Researcher: The target is prephenate dehydrogenase from Oceanospirillales, possibly just one domain of it.

Target sequence: MSEMTEAGISQATRQAVVDKLTDNMKQLYPLAQRADEELEMLKKQNKGKFSAIFQTGSPFAAESDRFLPYMVEAANELTALLKIDDEDFKPQLQELMQKIQLLHQVLQKFHAVTDEEAAQASSN

Starting nanobody, numbered sequentially along the chain: EVQLVESGGGLVQAGESLRLSCAASGSEVFVQLMGWYRQPPGKQREGVAAITFPLMEFYAESVKGRFAISKANAKNTVYLQMNSLRPEDTAVYYCKVLINNHYYWGQGTQVTVSS

Co-folded model of the target and the binder:
Amino acid sequence: MSEMTEAGISQATRQAVVDKLTDNMKQLYPLAQRADEELEMLKKQNKGKFSAIFQTGSPFAAESDRFLPYMVEAANELTALLKIDDEDFKPQLQELMQKIQLLHQVLQKFHAVTDEEAAQASSN
Amino acid sequence: EVQLVESGGGLVQAGESLRLSCAASGSEVFVQLMGWYRQPPGKQREGVAAITFPLMEFYAESVKGRFAISKANAKNTVYLQMNSLRPEDTAVYYCKVLINNHYYWGQGTQVTVSS
């Protein structure tokens, strides 16, 4: 099989996709970092119960009660896209995008709940 | 047991530069992410910069364009180059590393920026 003579999976195309997803992850990172700091404080105060953010059966291989381990898994897979075989590129990209979308969704929900709880504690 | 060695803090004047160093040693495990946090006087600890292995870099908005995190040639060692320092950058700076999905904290190094 020829190595990348097709315009749709060129190295330039791979780099452009990786760059766009990298920008997305850079926007996501401060949300994940802030969430992990909040979780670390709650754990030190013995407040709440902690289980893995994503359960067995999710697309993630990591199991952690913090968000950044999942971000690292996604970051490593993102850089691997530059070296993956053509046949595997689109399926792997789709799986990675699913992981990034899941992180967005759960982090948005986490911060909405946490911000709501903080507003209630500070009022009255 | 994981050990973190931080160095490079000190007292400087506004506009000057400092470079912090953090090296992780002890257990021979894969470092997933190394980062810097800071705690200004009387304030909550906040994230500053982080780098994944292989090389995705993240920055807090307040330091973008002034600070740069980089991987050193030495194993499991990162630098934080801090340029154009301001009095509000005064804080204890902590290295934090993610190894085998667990976090480890350094002891902190003081950075003081006088006006």

Modeller: All structures and binding effects here are computed, not measured.

Researcher: Is predicted binding lower or higher after Gln32Asn/Ala50Pro in the binder?

Modeller: Much lower, so the starting design stays. Gln32 in CDR1 rests against the target's Val72, and Ala50 in CDR2 against its Tyr29. The variant has no reliable binding pose. Proline removes a backbone hydrogen-bond donor and may distort the strand carrying position 50, though the shorter Asn32 could contribute.

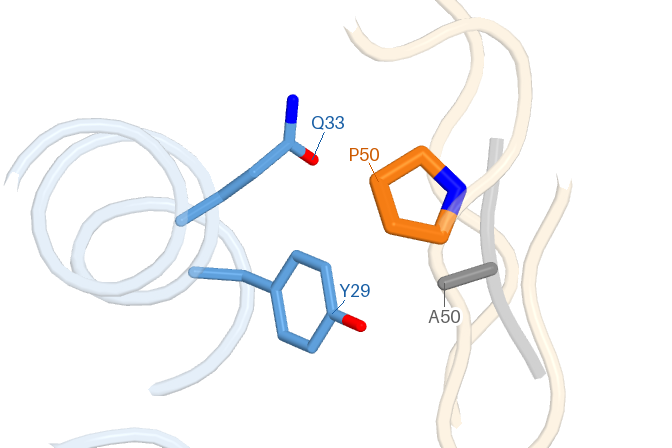
Ala50Pro near the target's Tyr29 and Gln33, with the old side chain gray, the new one orange and target residues blue. Dashes in these pictures mark polar contacts in a single prediction; some don't hold up in repeat predictions, and the text doesn't count them.

Researcher: What does Thr52Ile/Met56Phe do to affinity?

Modeller: It raises predicted affinity, making this the best design so far. In CDR2, Thr52 only grazes the target's Val72 and Ala75, whereas Ile52 sits firmly against Ala75. Met56 contacts the target's Thr22, Met25 and Ala75, and Phe56 exchanges Met25 for Leu78. The binder's Leu33 also gains the target's Leu68. Greater hydrophobic bulk probably suits this largely nonpolar helical surface, but neither substitution can be credited alone.

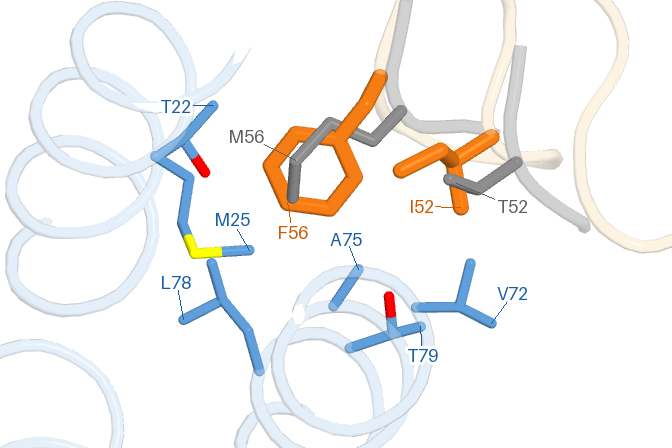
Thr52Ile/Met56Phe with the target's Thr22, Met25, Val72, Ala75 and Leu78.

Researcher: Does the Leu55Val/Phe56Val variant still hold onto the target as well?

Modeller: No, it is predicted to hold less well and is dropped. Val55 keeps leucine's contact with the target's Thr79, but Val56 loses Thr22 and Leu78 and hardly reaches Ala75. Although the binder's Ile52 gains the target's Met71, framework residues Tyr37 and Arg45 both lose the target's Glu37. Valine seems too short to replace the ring.

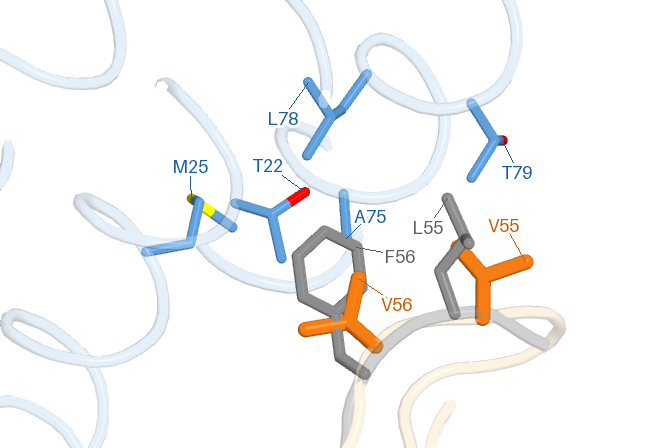
Leu55Val/Phe56Val with the target's Thr22, Ala75, Leu78 and Thr79.

Researcher: Does the Ala50Pro/Phe58Leu variant bind more tightly than the best design so far?

Modeller: No, predicted binding is far weaker, and the pair is discarded. Ala50 and Phe58, both in CDR2, contact the target's Tyr29, with Phe58 also reaching Lys26. No convincing pose remains. Having appeared in both failures of this kind, Pro50 is suspect, although losing an aromatic partner for Tyr29 may matter too.

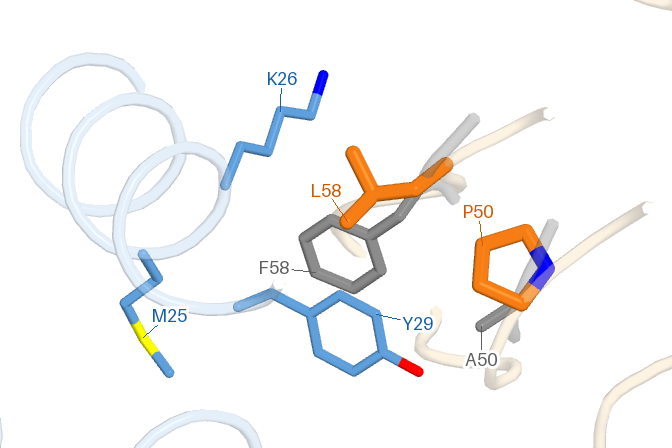
Ala50Pro/Phe58Leu with the target's Met25, Lys26 and Tyr29.

Researcher: Is binding lower or higher after Gln32Val/Phe56Leu?

Modeller: Much lower in the prediction, so neither is kept. Val32 touches the target's Val72 just as glutamine does. Leu56 contacts the target's Thr22 and Met25 but gives up Ala75 and Leu78. It may fail to span the two helical stretches as phenylalanine does, though the contacts don't fully explain so large a drop.

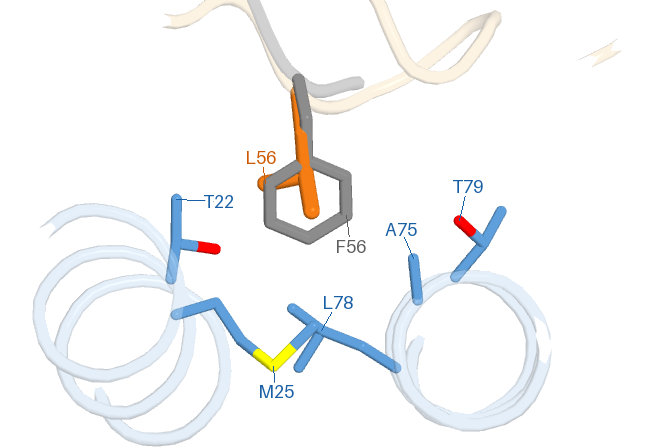
Phe56Leu with the target's Thr22, Met25, Ala75 and Leu78.

Researcher: How does Leu55Asp/Phe58Tyr affect affinity?

Modeller: Predicted affinity rises, and both substitutions carry forward. Leu55 lies against the target's Thr79, while Asp55 has no lasting contact. Tyr58 keeps the target's Tyr29 and trades Lys26 for Pro30, and the binder's Leu33 now reaches Tyr29 too. Aromatic rings pack well against proline, and aspartate is comfortable in water, so either could help. The leucine contact appears dispensable.

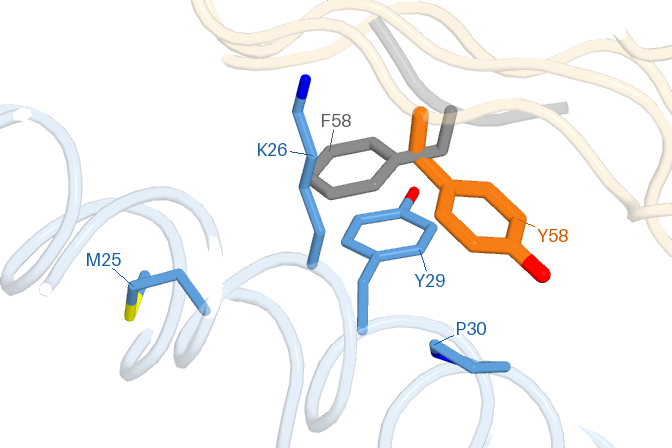
Phe58Tyr with the target's Lys26, Tyr29 and Pro30.

Researcher: Does the Ile52Trp/Tyr103Lys variant hold on as well as before?

Modeller: No, its predicted hold is far poorer, and it is set aside. Ile52 by now nestles among the target's Tyr29, Val72 and Ala75. Tyr103 in CDR3 hydrogen-bonds to the target's Asp36 and lies against Arg66 and Leu68. The variant cannot be placed with confidence. Tryptophan may overfill its space, and lysine may be repelled by Arg66.

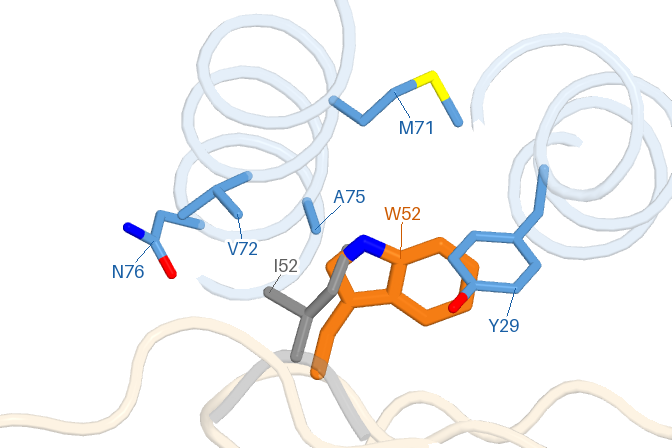
Ile52Trp with the target's Tyr29, Val72 and Ala75.

Researcher: Does Phe56Ile/Tyr58Phe bind more tightly than the best design so far?

Modeller: No, computed binding is weaker, so Phe56 and Tyr58 stay. In the current design, Phe56 spans the target's Thr22, Met25, Lys26, Tyr29 and Ala75, while Ile56 contacts only Ala75 and Thr79. Phe58 returns from the target's Pro30 to Lys26, and the binder's Leu33 and Ile52 both lose Tyr29. The nonpolar cluster around that target tyrosine seems to loosen.

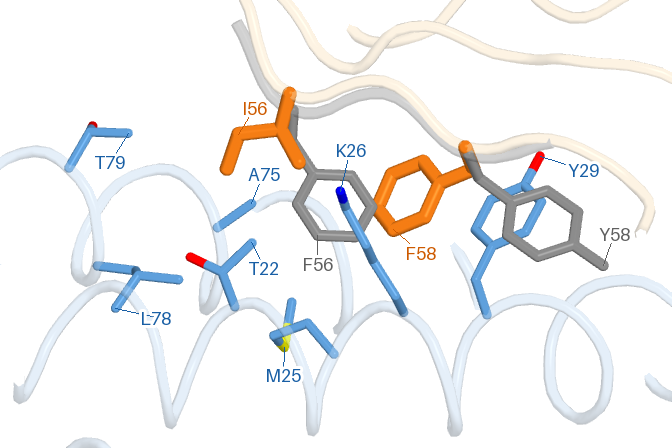
Phe56Ile/Tyr58Phe with the target's Thr22, Met25, Lys26, Tyr29, Ala75 and Thr79.

Researcher: Is binding lower or higher with Ile52Val/Asn101Leu?

Modeller: It is predicted to be much lower, with no dependable pose, and both are dropped. Valine takes a carbon from Ile52's packing against the target's Tyr29, Val72 and Ala75. Asn101 in CDR3 only brushes the target's Glu63 and Pro69, so leucine puts a greasy group at a probably exposed site. Those modest changes leave the size of the loss unexplained.

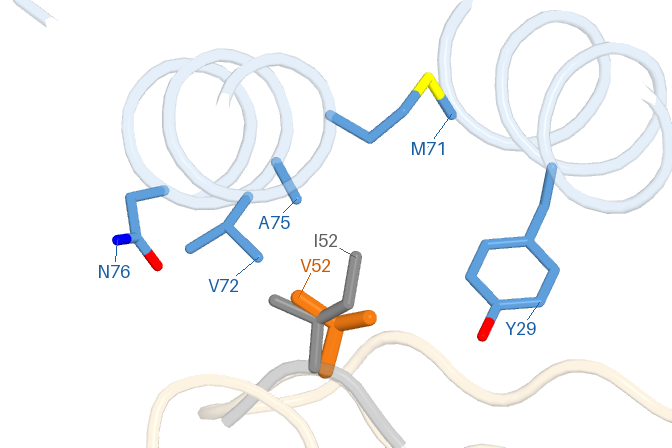
Ile52Val with the target's Tyr29, Val72 and Ala75.

Researcher: What does Leu33Gln/Tyr103Pro do to affinity?

Modeller: It sharply reduces predicted affinity, so neither is adopted. Leu33 in CDR1 contacts the target's Tyr29, Leu68 and Val72, a nonpolar setting that probably disfavors glutamine's amide. Proline removes the tyrosine that meets the target's Asp36, Arg66 and Leu68, and may bend CDR3. With no credible pose, the two effects can't be separated.

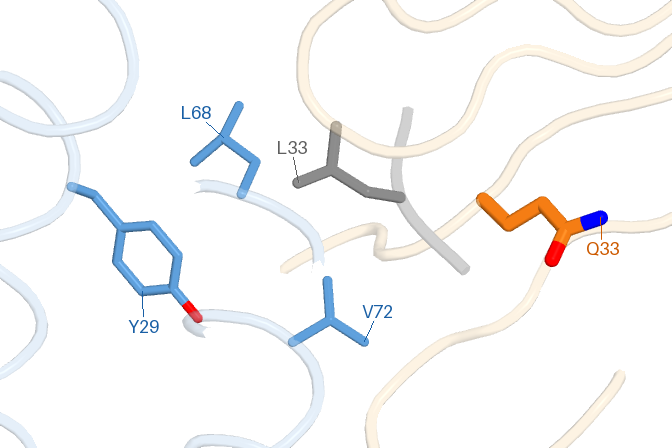
Leu33Gln with the target's Tyr29, Leu68 and Val72.

Researcher: Does the Asn101Thr/Tyr103Arg variant keep its hold on the target?

Modeller: No, its modelled hold is far weaker, and it is rejected. Asn101's light contacts with the target's Glu63 and Pro69 and Tyr103's hydrogen bond to Asp36 give way to an uncertain pose. Arginine might pair with Asp36, but it would also bring positive charge near the target's Arg66, as lysine does. Threonine could separately disturb the loop.

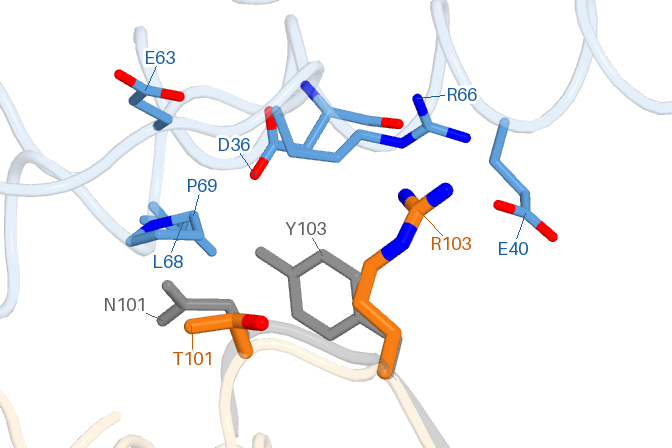
Asn101Thr/Tyr103Arg laid onto the earlier design's pose, with the target's Asp36, Glu63, Arg66, Leu68 and Pro69.

Researcher: Is Ala50Val/Asn101Val a tighter binder than the best design so far?

Modeller: No, expected binding is much weaker, again without a trustworthy pose, so the design is unchanged. Ala50 already touches the target's Tyr29 and may have no room for branching. Val101 replaces a polar group near the target's Glu63 and Pro69 with a nonpolar one. Both positions have featured in earlier losses, so the blame is unclear.

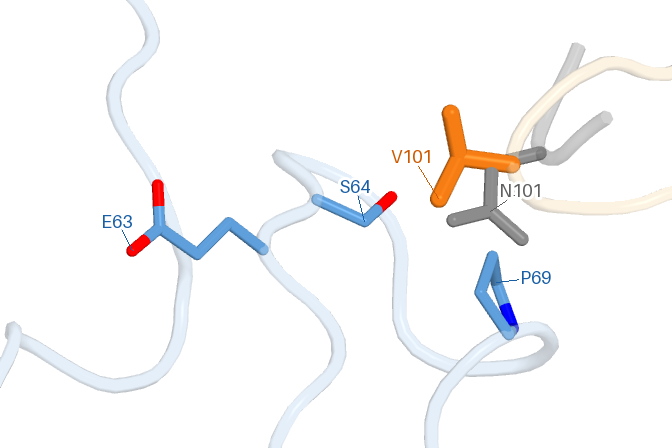
Asn101Val with the target's Glu63, Ser64 and Pro69.

Researcher: Is binding lower or higher after Phe53Pro/Tyr103His?

Modeller: Far lower, by prediction, and neither is retained. Phe53 in CDR2 scarcely meets the target's Asn76, while Pro53 contacts Ala75, and the binder's Pro54 gains Thr79. However, the binder's Ile52 loses the target's Val72 and Ala75, and its Tyr37 loses Glu37. His103 keeps the target's Arg66 and Leu68 but not the hydrogen bond to Asp36. Consecutive prolines may reshape CDR2 at Ile52's expense.

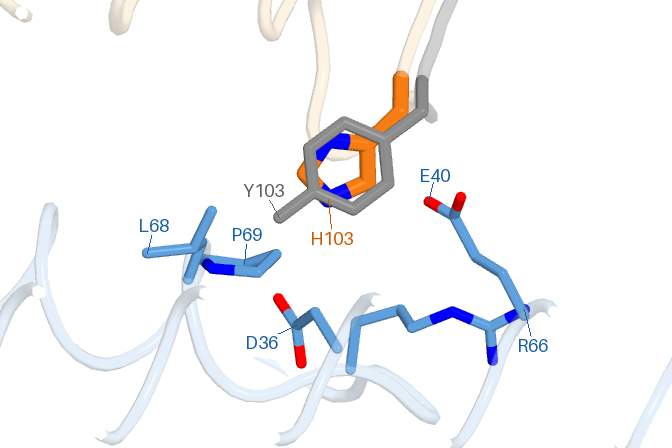
Tyr103His with the target's Asp36, Arg66 and Leu68.

Researcher: What happens to affinity with Tyr58Asn/Leu98Ile?

Modeller: Computed affinity falls steeply, and the pair is left behind. Tyr58 covers the target's Tyr29 and Pro30, and Leu98 in CDR3 rests on its Pro69. No secure pose is found for the variant. Asparagine lacks the ring's broad surface, and isoleucine branches closer to the backbone, so either could spoil the fit.

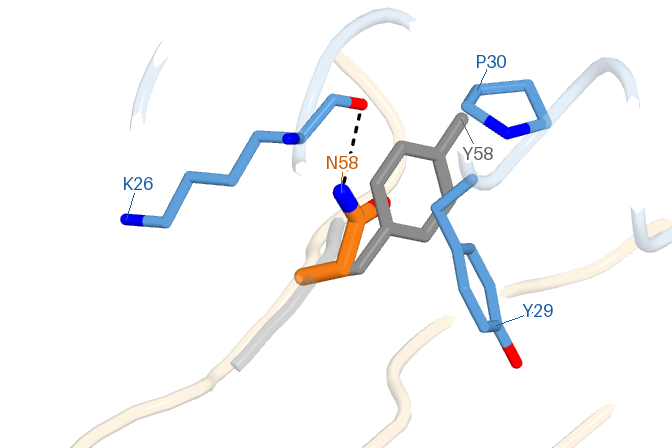
Tyr58Asn with the target's Lys26, Tyr29 and Pro30.

Researcher: Does Leu33Met/Lys96Asn hold on as well as before?

Modeller: No, it is predicted to hold less well, so Leu33 and Lys96 remain. Met33 keeps the target's Tyr29 and Leu68 but loses Val72. Lys96 in CDR3 forms a salt bridge with the target's Glu37, whereas the shorter, neutral Asn96 makes no persistent contact. Poorer packing or less positive charge near an acidic patch could account for it.

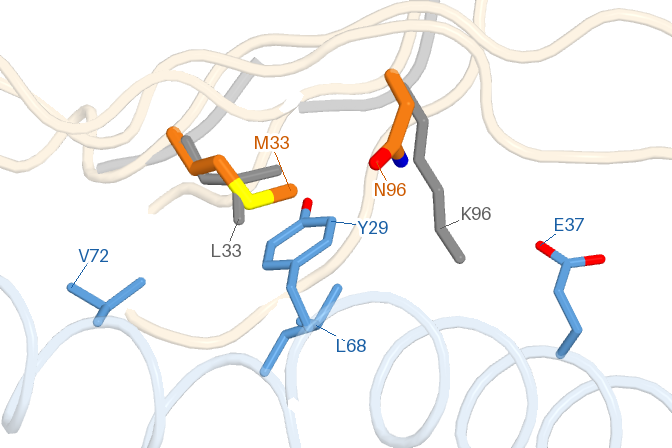
Leu33Met/Lys96Asn with the target's Tyr29, Glu37, Leu68 and Val72.

Researcher: Does Phe53Asn/Tyr103Gly bind more tightly than the best design so far?

Modeller: Yes, it is predicted to bind more tightly and takes over that place. Where Phe53 merely skims the target's Asn76, Asn53 hydrogen-bonds to both Asn76 and Thr79. Gly103 gives up tyrosine's contacts with the target's Asp36, Arg66 and Leu68. The binder's Leu33 also loses Leu68, its Ile52 loses Tyr29, and its Lys96 loses the Glu37 salt bridge. The new hydrogen bonds may outweigh all this, or glycine may relax CDR3. Either way, Tyr103 is not essential, so its absence alone can't explain the earlier failures.

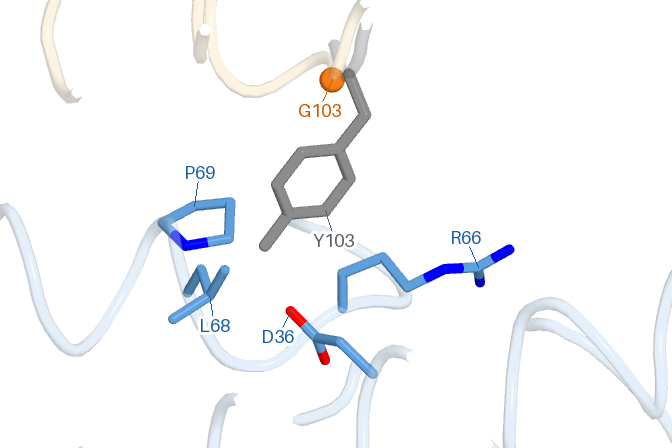
Tyr103Gly with the target's Asp36, Arg66, Leu68 and Pro69.

Researcher: Is binding lower or higher after Phe56Ser/Asn101Asp?

Modeller: Predicted binding is lower, and this step is not kept. Phe56 contacts the target's Met25, Lys26, Tyr29 and Ala75, but Ser56 only just reaches Ala75 and Thr79. The binder's Tyr58 shifts from the target's Pro30 to Lys26. Asp101 preserves asparagine's contact with the target's Pro69, so the missing ring is the likelier cause, though the added charge may contribute.

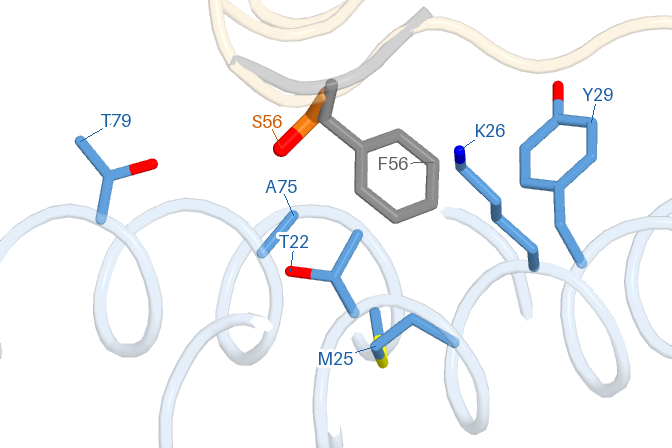
Phe56Ser with the target's Met25, Lys26, Tyr29, Ala75 and Thr79.

Researcher: Which design comes out best overall?

Modeller: The one carrying Thr52Ile/Phe53Asn/Leu55Asp/Met56Phe/Phe58Tyr/Tyr103Gly. Its predicted binding is far better than the starting design's, with a confidently modelled interface.

Final sequence: EVQLVESGGGLVQAGESLRLSCAASGSEVFVQLMGWYRQPPGKQREGVAAIINPDFEYYAESVKGRFAISKANAKNTVYLQMNSLRPEDTAVYYCKVLINNHGYWGQGTQVTVSS

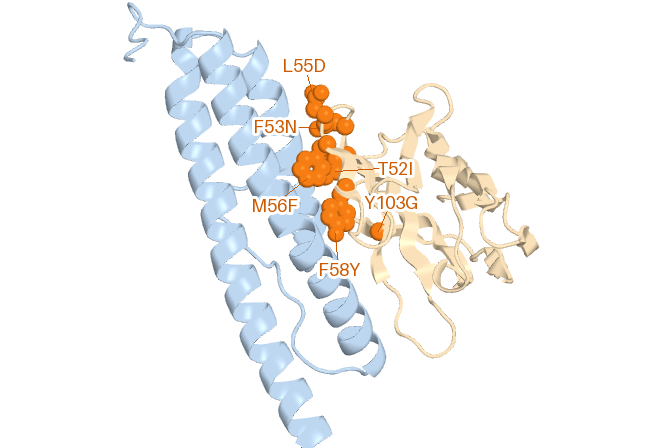
The whole final complex, with the target pale blue, the binder pale orange and side chains that differ from the start as orange spheres.

Researcher: What does this target want from a binder?

Modeller: The predictions favor close nonpolar packing on the target's helices around Tyr29, Val72 and Ala75. The binder supplies that with a small Ala50, medium aliphatic Leu33 and Ile52, and aromatic Phe56 and Tyr58. Nearby, the binder's Gln32 meets the target's Val72, while its Leu98 and Asn101 rest on Pro69.

Polar partners are favored around that core. The binder's Asn53 hydrogen-bonds to the target's Asn76 and Thr79. In the framework, Arg45 forms salt bridges with the target's Glu37 and Glu40, Trp105 hydrogen-bonds to Glu40, and Tyr37 lies against Gln33 and Glu37. Binder positions 55 and 103 appear to need no direct contact.

The predictions argue against removing the rings at binder positions 56 and 58, enlarging 50, resizing 52, making 33 polar, or placing proline at 50, 53 or 103 or positive charge at 103. Every step changes two residues, so these preferences are inferences from pairs.